Interviewer: What surface of the target does this binder cover?

Designer: A mostly helical face of a bacterial protein annotated as glutamyl-tRNA amidotransferase, where charged and polar side chains mix with a few hydrophobic ones. Every structure here, and every gain, loss or unchanged result, is a computational estimate rather than a measurement.

Interviewer: The target sequence, which may be a single domain, is: MLKNSNGSKYMLHEQIQNGIKEAMMAKDKVRLETMRGMVAGFTNFLVSKNRKPDEMLIDAEVLEVITRLAKQRKDSIEQFQKGNREDLVKEEKAQLAILETYLPKLMDKGEVEKIAQVKKDELGVTDGTKKGMLMSALMKELKGKADGTLVKEVVDALF

The starting minibinder, 75 residues long, is: REYTPADRRLVRQADRKFRRAKEIMRKARERGPAQASEKDRAQADDLARQAGRIFRDYRDDRTEARKRFAWIADQ

Predicted starting complex, target first:
């Protein structure tokens, strides 16, 4: 987590815009391409919400965009792996690593299992008839903190 | 989604890059096998990758991006 002394609610968005200058000065082509892609993703997010493309995103919105961009890199990696193009996989993984530096560390399976069991006990869900209630509560609580597919696997295993 | 003039320029740029990539490989195959064909392939891959990334990142167009990435994988 990066600190910003001014406490702006647009801290990540401003940080990423400034980071483009830093990547240019460092001649870090991969970082520059990745960060420009983030800014383009912010514009796409704004347009999809019928907002002006020069508006700023709050940190929660920035994380939502970066999460989607990271998933797109994972999809490209799989596509290139199926084509036996490990040279291109390496390039996509480098961009993915940069995107992931802006994301909170995701919980592992054991962490999700602990939270899921606690929530299951709190809600009194004892059988599969209320699995959807548990799933919904966990997805809301763990949004941005755990992989949604992992949460589903954990919840399914509890019944 | 409403496209700006900048958006239309990006699409044209992506199309030019992809056309150039295809032209490089067409000419390389006409010349036959040589060391230049590896350099030509690397250049064509980079151009097609850039085109796909424009569609993916700037246009949020997964279908068009996947077409460019698939072309690279098939070469």
């Amino acid at each position: 987590m990066l600190k910003n002394s001014n406490g702006s609610k647009y801290m990540l968005h401003e940080q990423i815009q400034n980071g483009i200058k830093e990547a240019m000065m460092a001649k870090d082509k991969v970082r520059l391409e990745t960060m420009r892609g983030m800014v383009a993703g912010f514009t796409n997010f704004l347009v999809s919400k019928n907002r002006k493309p020069d508006e700023m995103l709050i940190d929660a919105e920035v994380l939502e965009v970066i999460t989607r961009l990271a998933k797109q890199r994972k999809d490209s990696i799989e596509q290139f792996q199926k084509g036996n193009r490990e040279d291109l996989v390496k390039e996509e993984k480098a961009q993915l690593a940069i995107l992931e530096t802006y994301l909170p560390k995701l919980m592992d399976k054991g962490e999700v299992e602990k939270i899921a069991q606690v929530k299951k006990d709190e809600l009194g869900v004892t059988d599969g008839t209320k699995k959807g209630m548990l799933m919904s509560a966990l997805m809301k609580e763990l949004k941005g903190k755990a992989d949604g597919t992992l949460v589903k696997e954990v919840v399914d295993a509890l019944f | 989604r409403e496209y700006t003039p900048a958006d239309r320029r990006l699409v044209r740029q992506a199309d030019r890059k992809f056309r150039r990539a295809k032209e490089i490989m067409r000419k390389a195959r006409e010349r036959g096998p040589a060391q230049a064909s590896e350099k030509d392939r690397a250049q064509a891959d980079d151009l097609a990758r850039q085109a796909g990334r424009i569609f993916r990142d700037y246009r949020d167009d997964r279908t068009e991006a996947r077409k460019r990435f698939a072309w690279i994988a098939d070469q």

The first step is A70Q, in the binder's helix 3. What happens?

Designer: Predicted affinity rises, and this becomes the current lead. The starting design has no reliably placed binding mode, whereas Q70 now hydrogen-bonds to target Q79. The longer, polar side chain may help fix the binder's position.

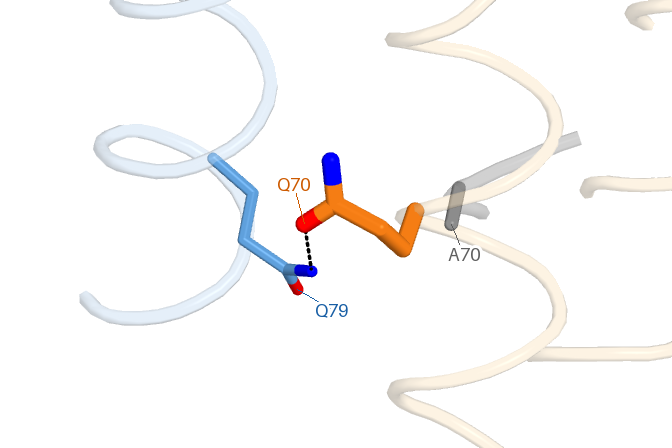
A70Q beside target Q79, with the old side chain gray, the new one orange and target residues blue. These views use one predicted model apiece and draw its polar contacts as dashes; the text counts only contacts that most of the models share.

Interviewer: What about A73I, a turn further along?

Designer: The predicted effect is strongly positive, and the substitution is kept. Alanine only grazes target Q79 and G83, while isoleucine rests against both and reaches target F80. Glycine has no side chain, so it probably leaves room beside the aromatic ring that a larger hydrophobic group can fill.

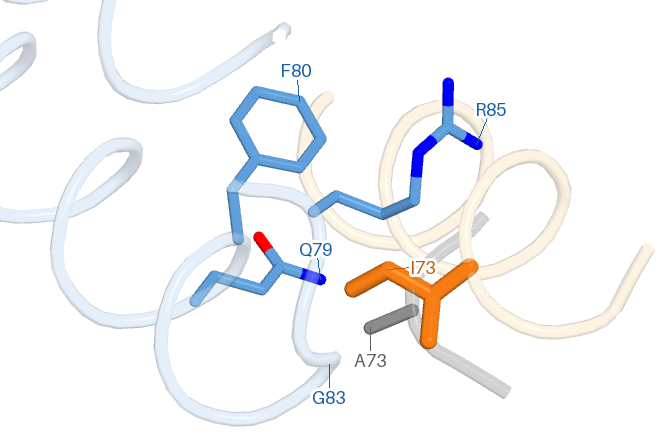
A73I with target Q79, F80, G83 and R85.

Interviewer: And R49L, in helix 2?

Designer: It is predicted to improve binding and joins the current lead. Arginine's salt bridge to target E91 gives way to leucine packing against target F80. Binder R66 also gains a salt bridge to target D75, and binder I72 meets target L88. Covering this hydrophobic patch seems worth more than the lost charge pair.

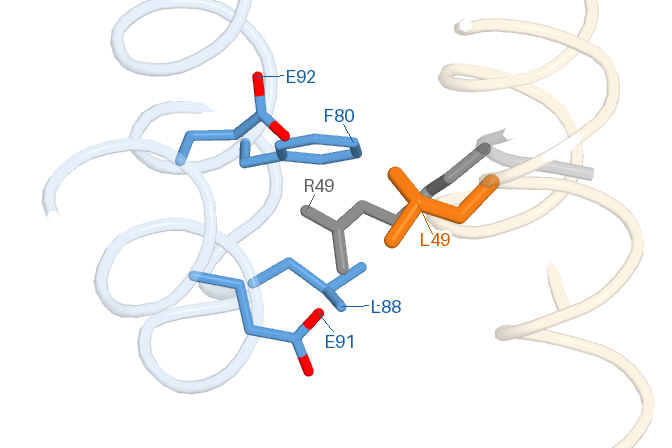
R49L with target F80, L88, E91 and E92.

Interviewer: How does the same exchange fare one turn along, as R53L?

Designer: Predicted affinity falls, so R53 stays. Arginine forms salt bridges with target E33 and E92, but leucine hardly reaches E92. Binder F69 also loses its packing with target S76, and binder I72 with target L88. This acidic spot appears to call for a positive charge.

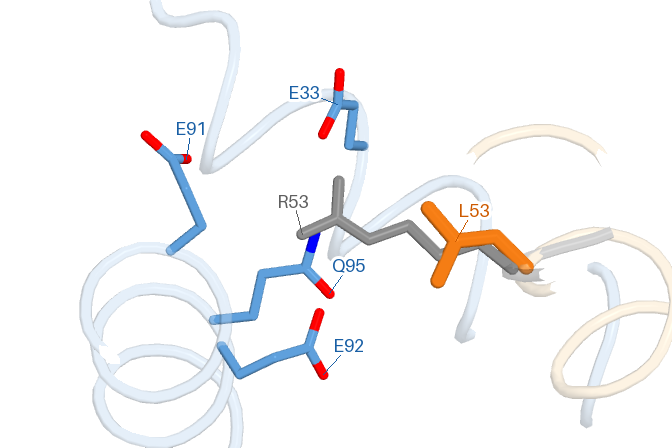
R53L with target E33, E91, E92 and Q95.

Interviewer: What does R62P do in helix 3?

Designer: The predicted effect is neutral, and the current lead stands. Arginine's salt bridge to target D75 is replaced by proline's faint contact with target R68. Binder R66 loses its bridge to D75 too, while binder R53 gains one to target E91, which may compensate.

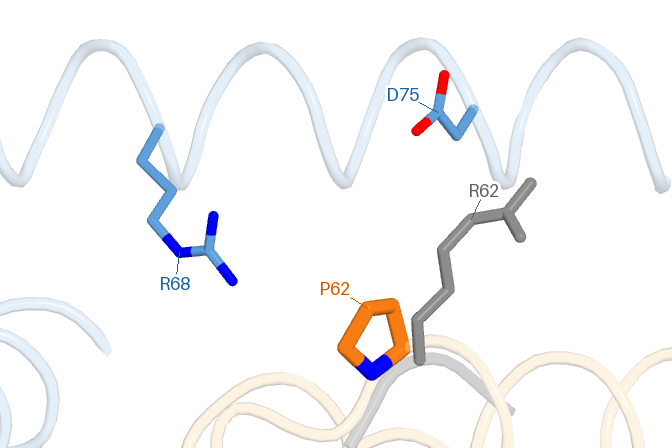
R62P with target R68 and D75.

Interviewer: R41E reverses a charge in helix 2. With what result?

Designer: Predicted affinity is about the same, so it is not adopted. Neither side chain holds a lasting contact with the target. Binder D45 no longer sits close to the similarly charged target D87, but that brings no evident benefit.

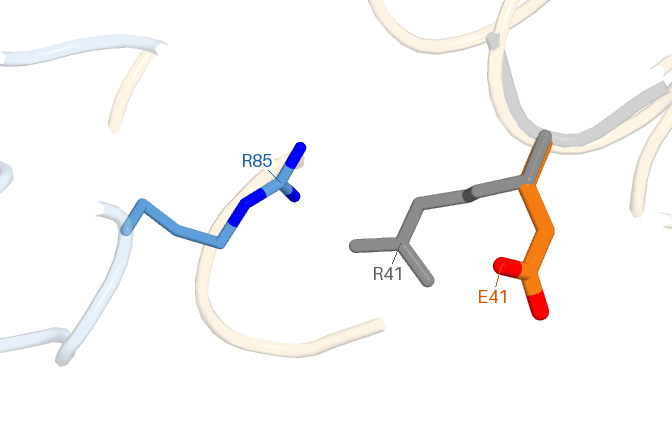
R41E with target R85.

Interviewer: And an uncharged residue there, R41Q?

Designer: It is level with the current lead by the score, and R41 remains. Glutamine, like arginine, finds no consistent partner on the target.

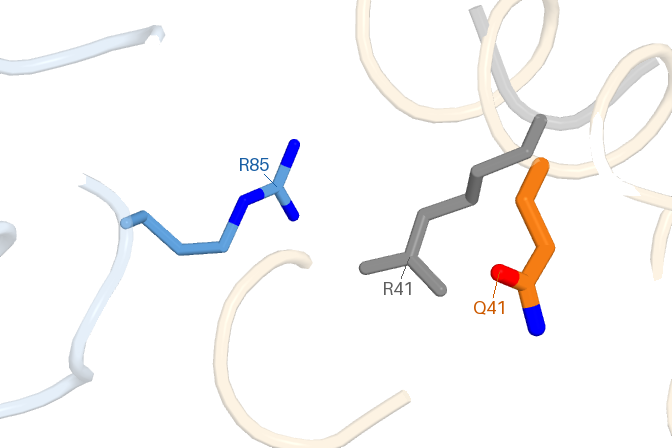
R41Q with target R85.

Interviewer: Back in helix 3, what comes of R62N?

Designer: Predicted binding hardly moves, so R62 is retained. Asparagine lies against target Q72 and hydrogen-bonds to it, while binder positions 62 and 66 both lose their salt bridges to target D75. That looks like an even trade of polar contacts.

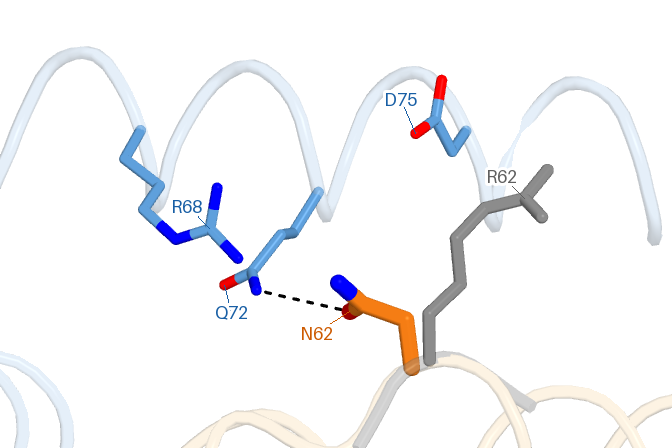
R62N with target R68, Q72 and D75.

Interviewer: What about R66M, in the same helix?

Designer: The predicted effect is neutral, and it is not carried forward. Methionine gives up the salt bridge to target D75 but preserves the packing and backbone hydrogen bond with target Q79. Together with the steps at position 62, this suggests that pairing with D75 adds little.

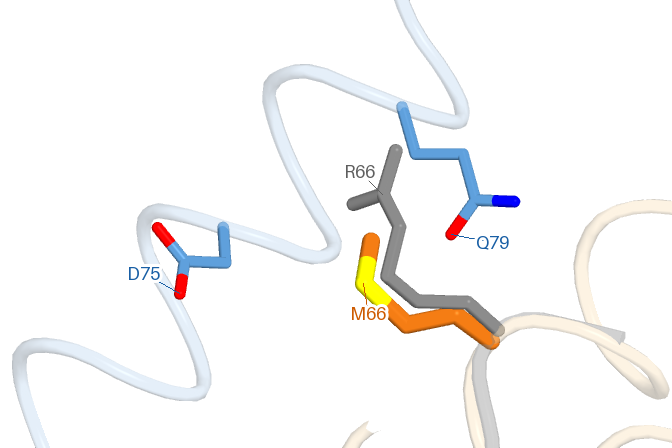
R66M with target D75 and Q79.

Interviewer: How does L49M compare, in helix 2?

Designer: The two are about equal by the score, and leucine stays. Methionine keeps the contact with target F80 and adds target L88, although binder I72 loses L88. Binder R53 also picks up a salt bridge to target E91. Either hydrophobic side chain seems able to cover this patch.

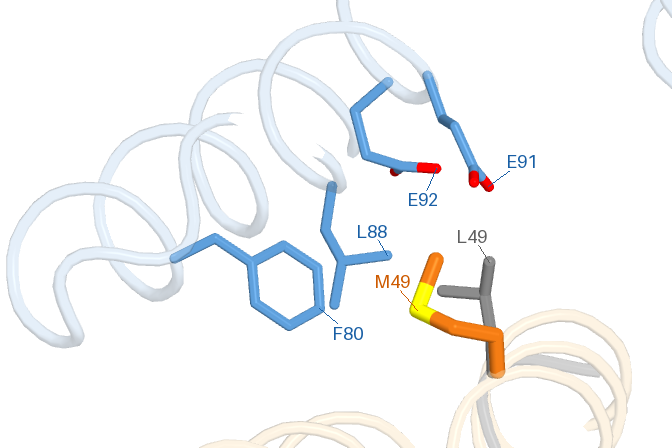
L49M with target F80, L88, E91 and E92.

Interviewer: And R56M, further along that helix?

Designer: It is predicted to impair binding severely and is dropped. Arginine lies along target Q72 and R73, hydrogen-bonds to target S76 and forms a salt bridge with target E92. Methionine retains only the packing. Arginine's charged tip probably matters most, since neither removing the like charge near R73 nor new packing of binder D60 against target R68 makes up the loss.

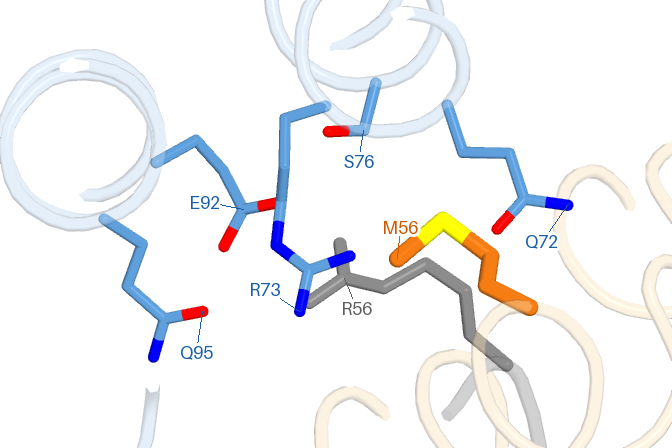
R56M with target Q72, R73, S76, E92 and Q95.

Interviewer: What happens with R41D?

Designer: Predicted affinity is essentially unchanged, as is the current lead. Aspartate engages the target no more steadily than arginine, and binder D45 again parts from target D87. Position 41 appears indifferent to charge.

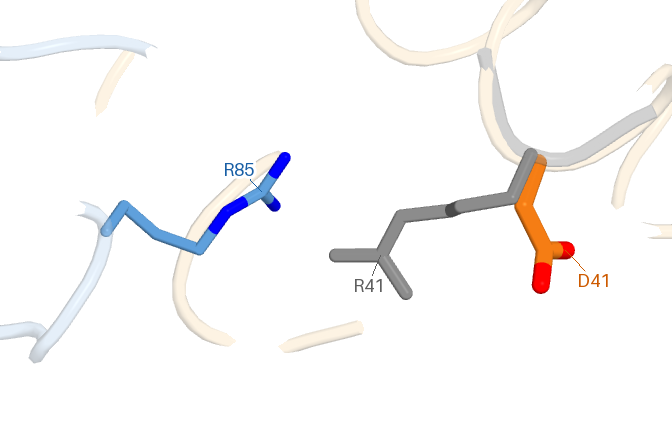
R41D with target R85.

Interviewer: R1S alters the loop at the binder's N-terminus. What follows?

Designer: No clear change in predicted binding, so it is left out. Arginine only brushes target N44 and V47, and serine has no stable contact. Elsewhere, binder R56 gains a hydrogen bond to target Q95 and binder D45 separates from target D87, without apparent net effect.

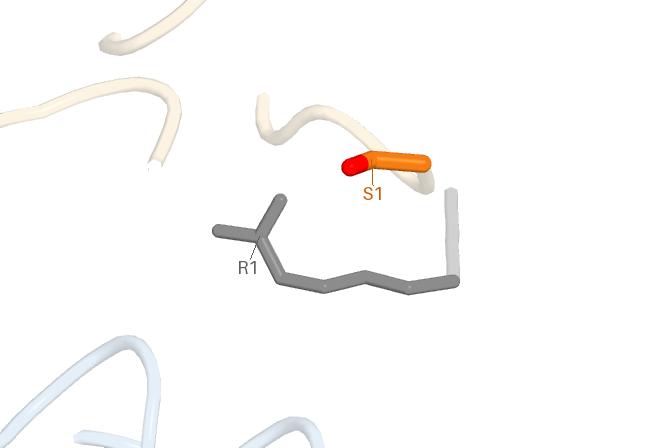
R1S, with the old binder laid onto the new pose and no target residue near enough to draw.

Interviewer: And R1A?

Designer: That is also a tie by the score, and R1 remains. The glancing contact with target N44 and V47 disappears, binder R53 pairs with target E91, and binder D45 moves off target D87. The first residue seems to contribute little.

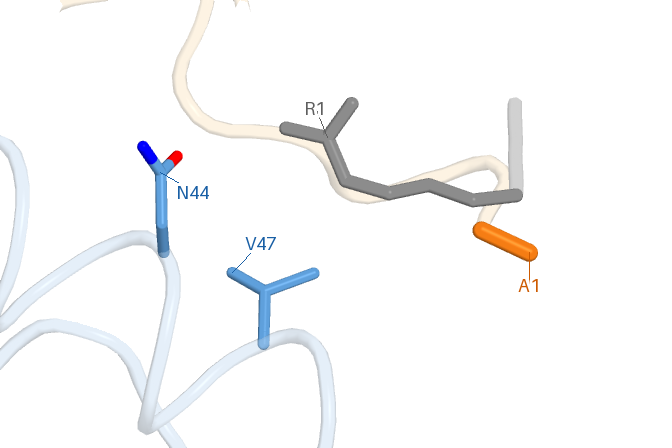
R1A with target N44 and V47.

Interviewer: I73V shortens a side chain in helix 3. How does it do?

Designer: Predicted affinity holds roughly steady, and isoleucine is kept. Valine still sits against target F80 and G83 but loses target Q79. Binder R66's bridge to target D75 goes, as does binder D45's closeness to target D87. Covering F80 and G83 may be what separates both branched residues from alanine.

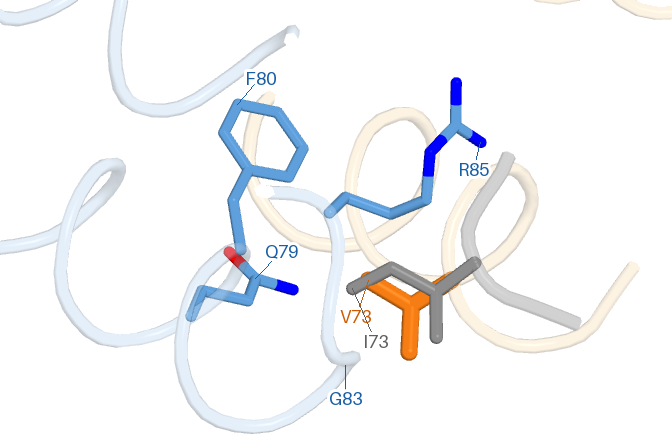
I73V with target Q79, F80, G83 and R85.

Interviewer: What about an aromatic residue in helix 2, R56Y?

Designer: The predicted effect is strongly negative, so R56 stays. Tyrosine packs against target Q72 and D75, with a backbone hydrogen bond to Q72, but lacks arginine's links to target S76 and E92. Like charges also approach: binder D46 nears target E33, and binder R53 presses against target R73. Binder I72 loses target L88. As with methionine, packing apparently cannot replace arginine's polar interactions.

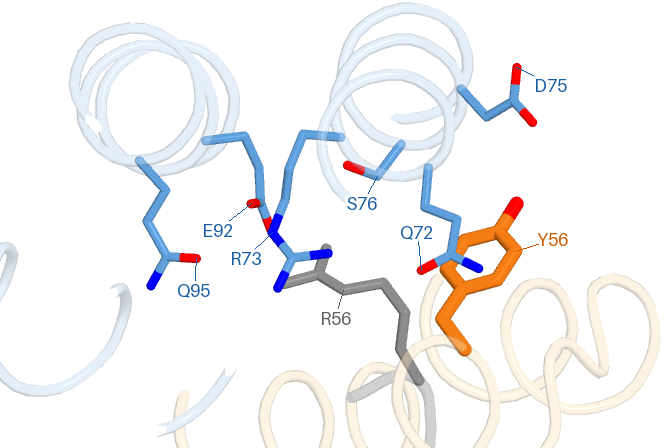
R56Y with target Q72, R73, D75, S76, E92 and Q95.

Interviewer: And at the neighboring position, D57G?

Designer: Predicted affinity falls sharply, and the substitution is rejected. Aspartate's salt bridge to target R73 is gone, and glycine offers only a backbone hydrogen bond to target N44. Binder R66 loses target D75, and binder D45 leaves target D87. The missing charge pair is a likely cause, though glycine may also loosen helix 2.

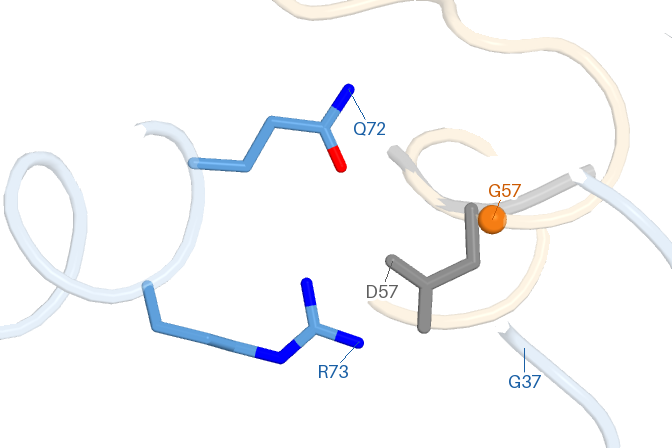
D57G with target G37, Q72 and R73.

Interviewer: Which design comes out best overall?

Designer: The one carrying A70Q, A73I and R49L. It is far superior to the start by the score, and its interface is confidently predicted. Its sequence is: REYTPADRRLVRQADRKFRRAKEIMRKARERGPAQASEKDRAQADDLALQAGRIFRDYRDDRTEARKRFQWIIDQ

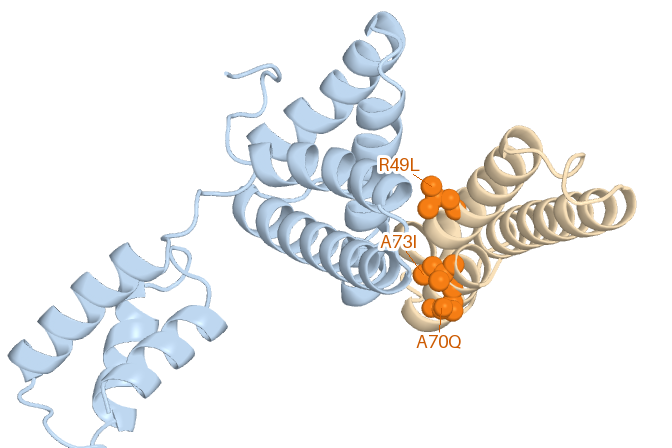
The whole final complex, with the target pale blue, the binder pale orange and the side chains changed by R49L, A70Q and A73I as orange spheres.

Interviewer: So what does this target want from a binder?

Designer: The predictions favor a hydrophobic patch beside a set of matched charges. Around target F80, G83 and L88, they favor leucine or methionine at binder position 49 and isoleucine or valine at 73, rather than arginine and alanine respectively. Binder F69 and I72 also cover this area, though neither is varied. At its edge, glutamine at binder position 70 supplies a hydrogen bond to target Q79.

In helix 2, they favor binder R53 facing target E33 and E92, binder R56 reaching target S76 and E92, and binder D57 paired with target R73. Binder positions 1, 41, 62 and 66 tolerate the substitutions tried, so a modelled salt bridge does not always mark an important residue. What they advise against is giving up those central charges: leucine at 53 lowers predicted affinity, and methionine or tyrosine at 56, or glycine at 57, lowers it greatly.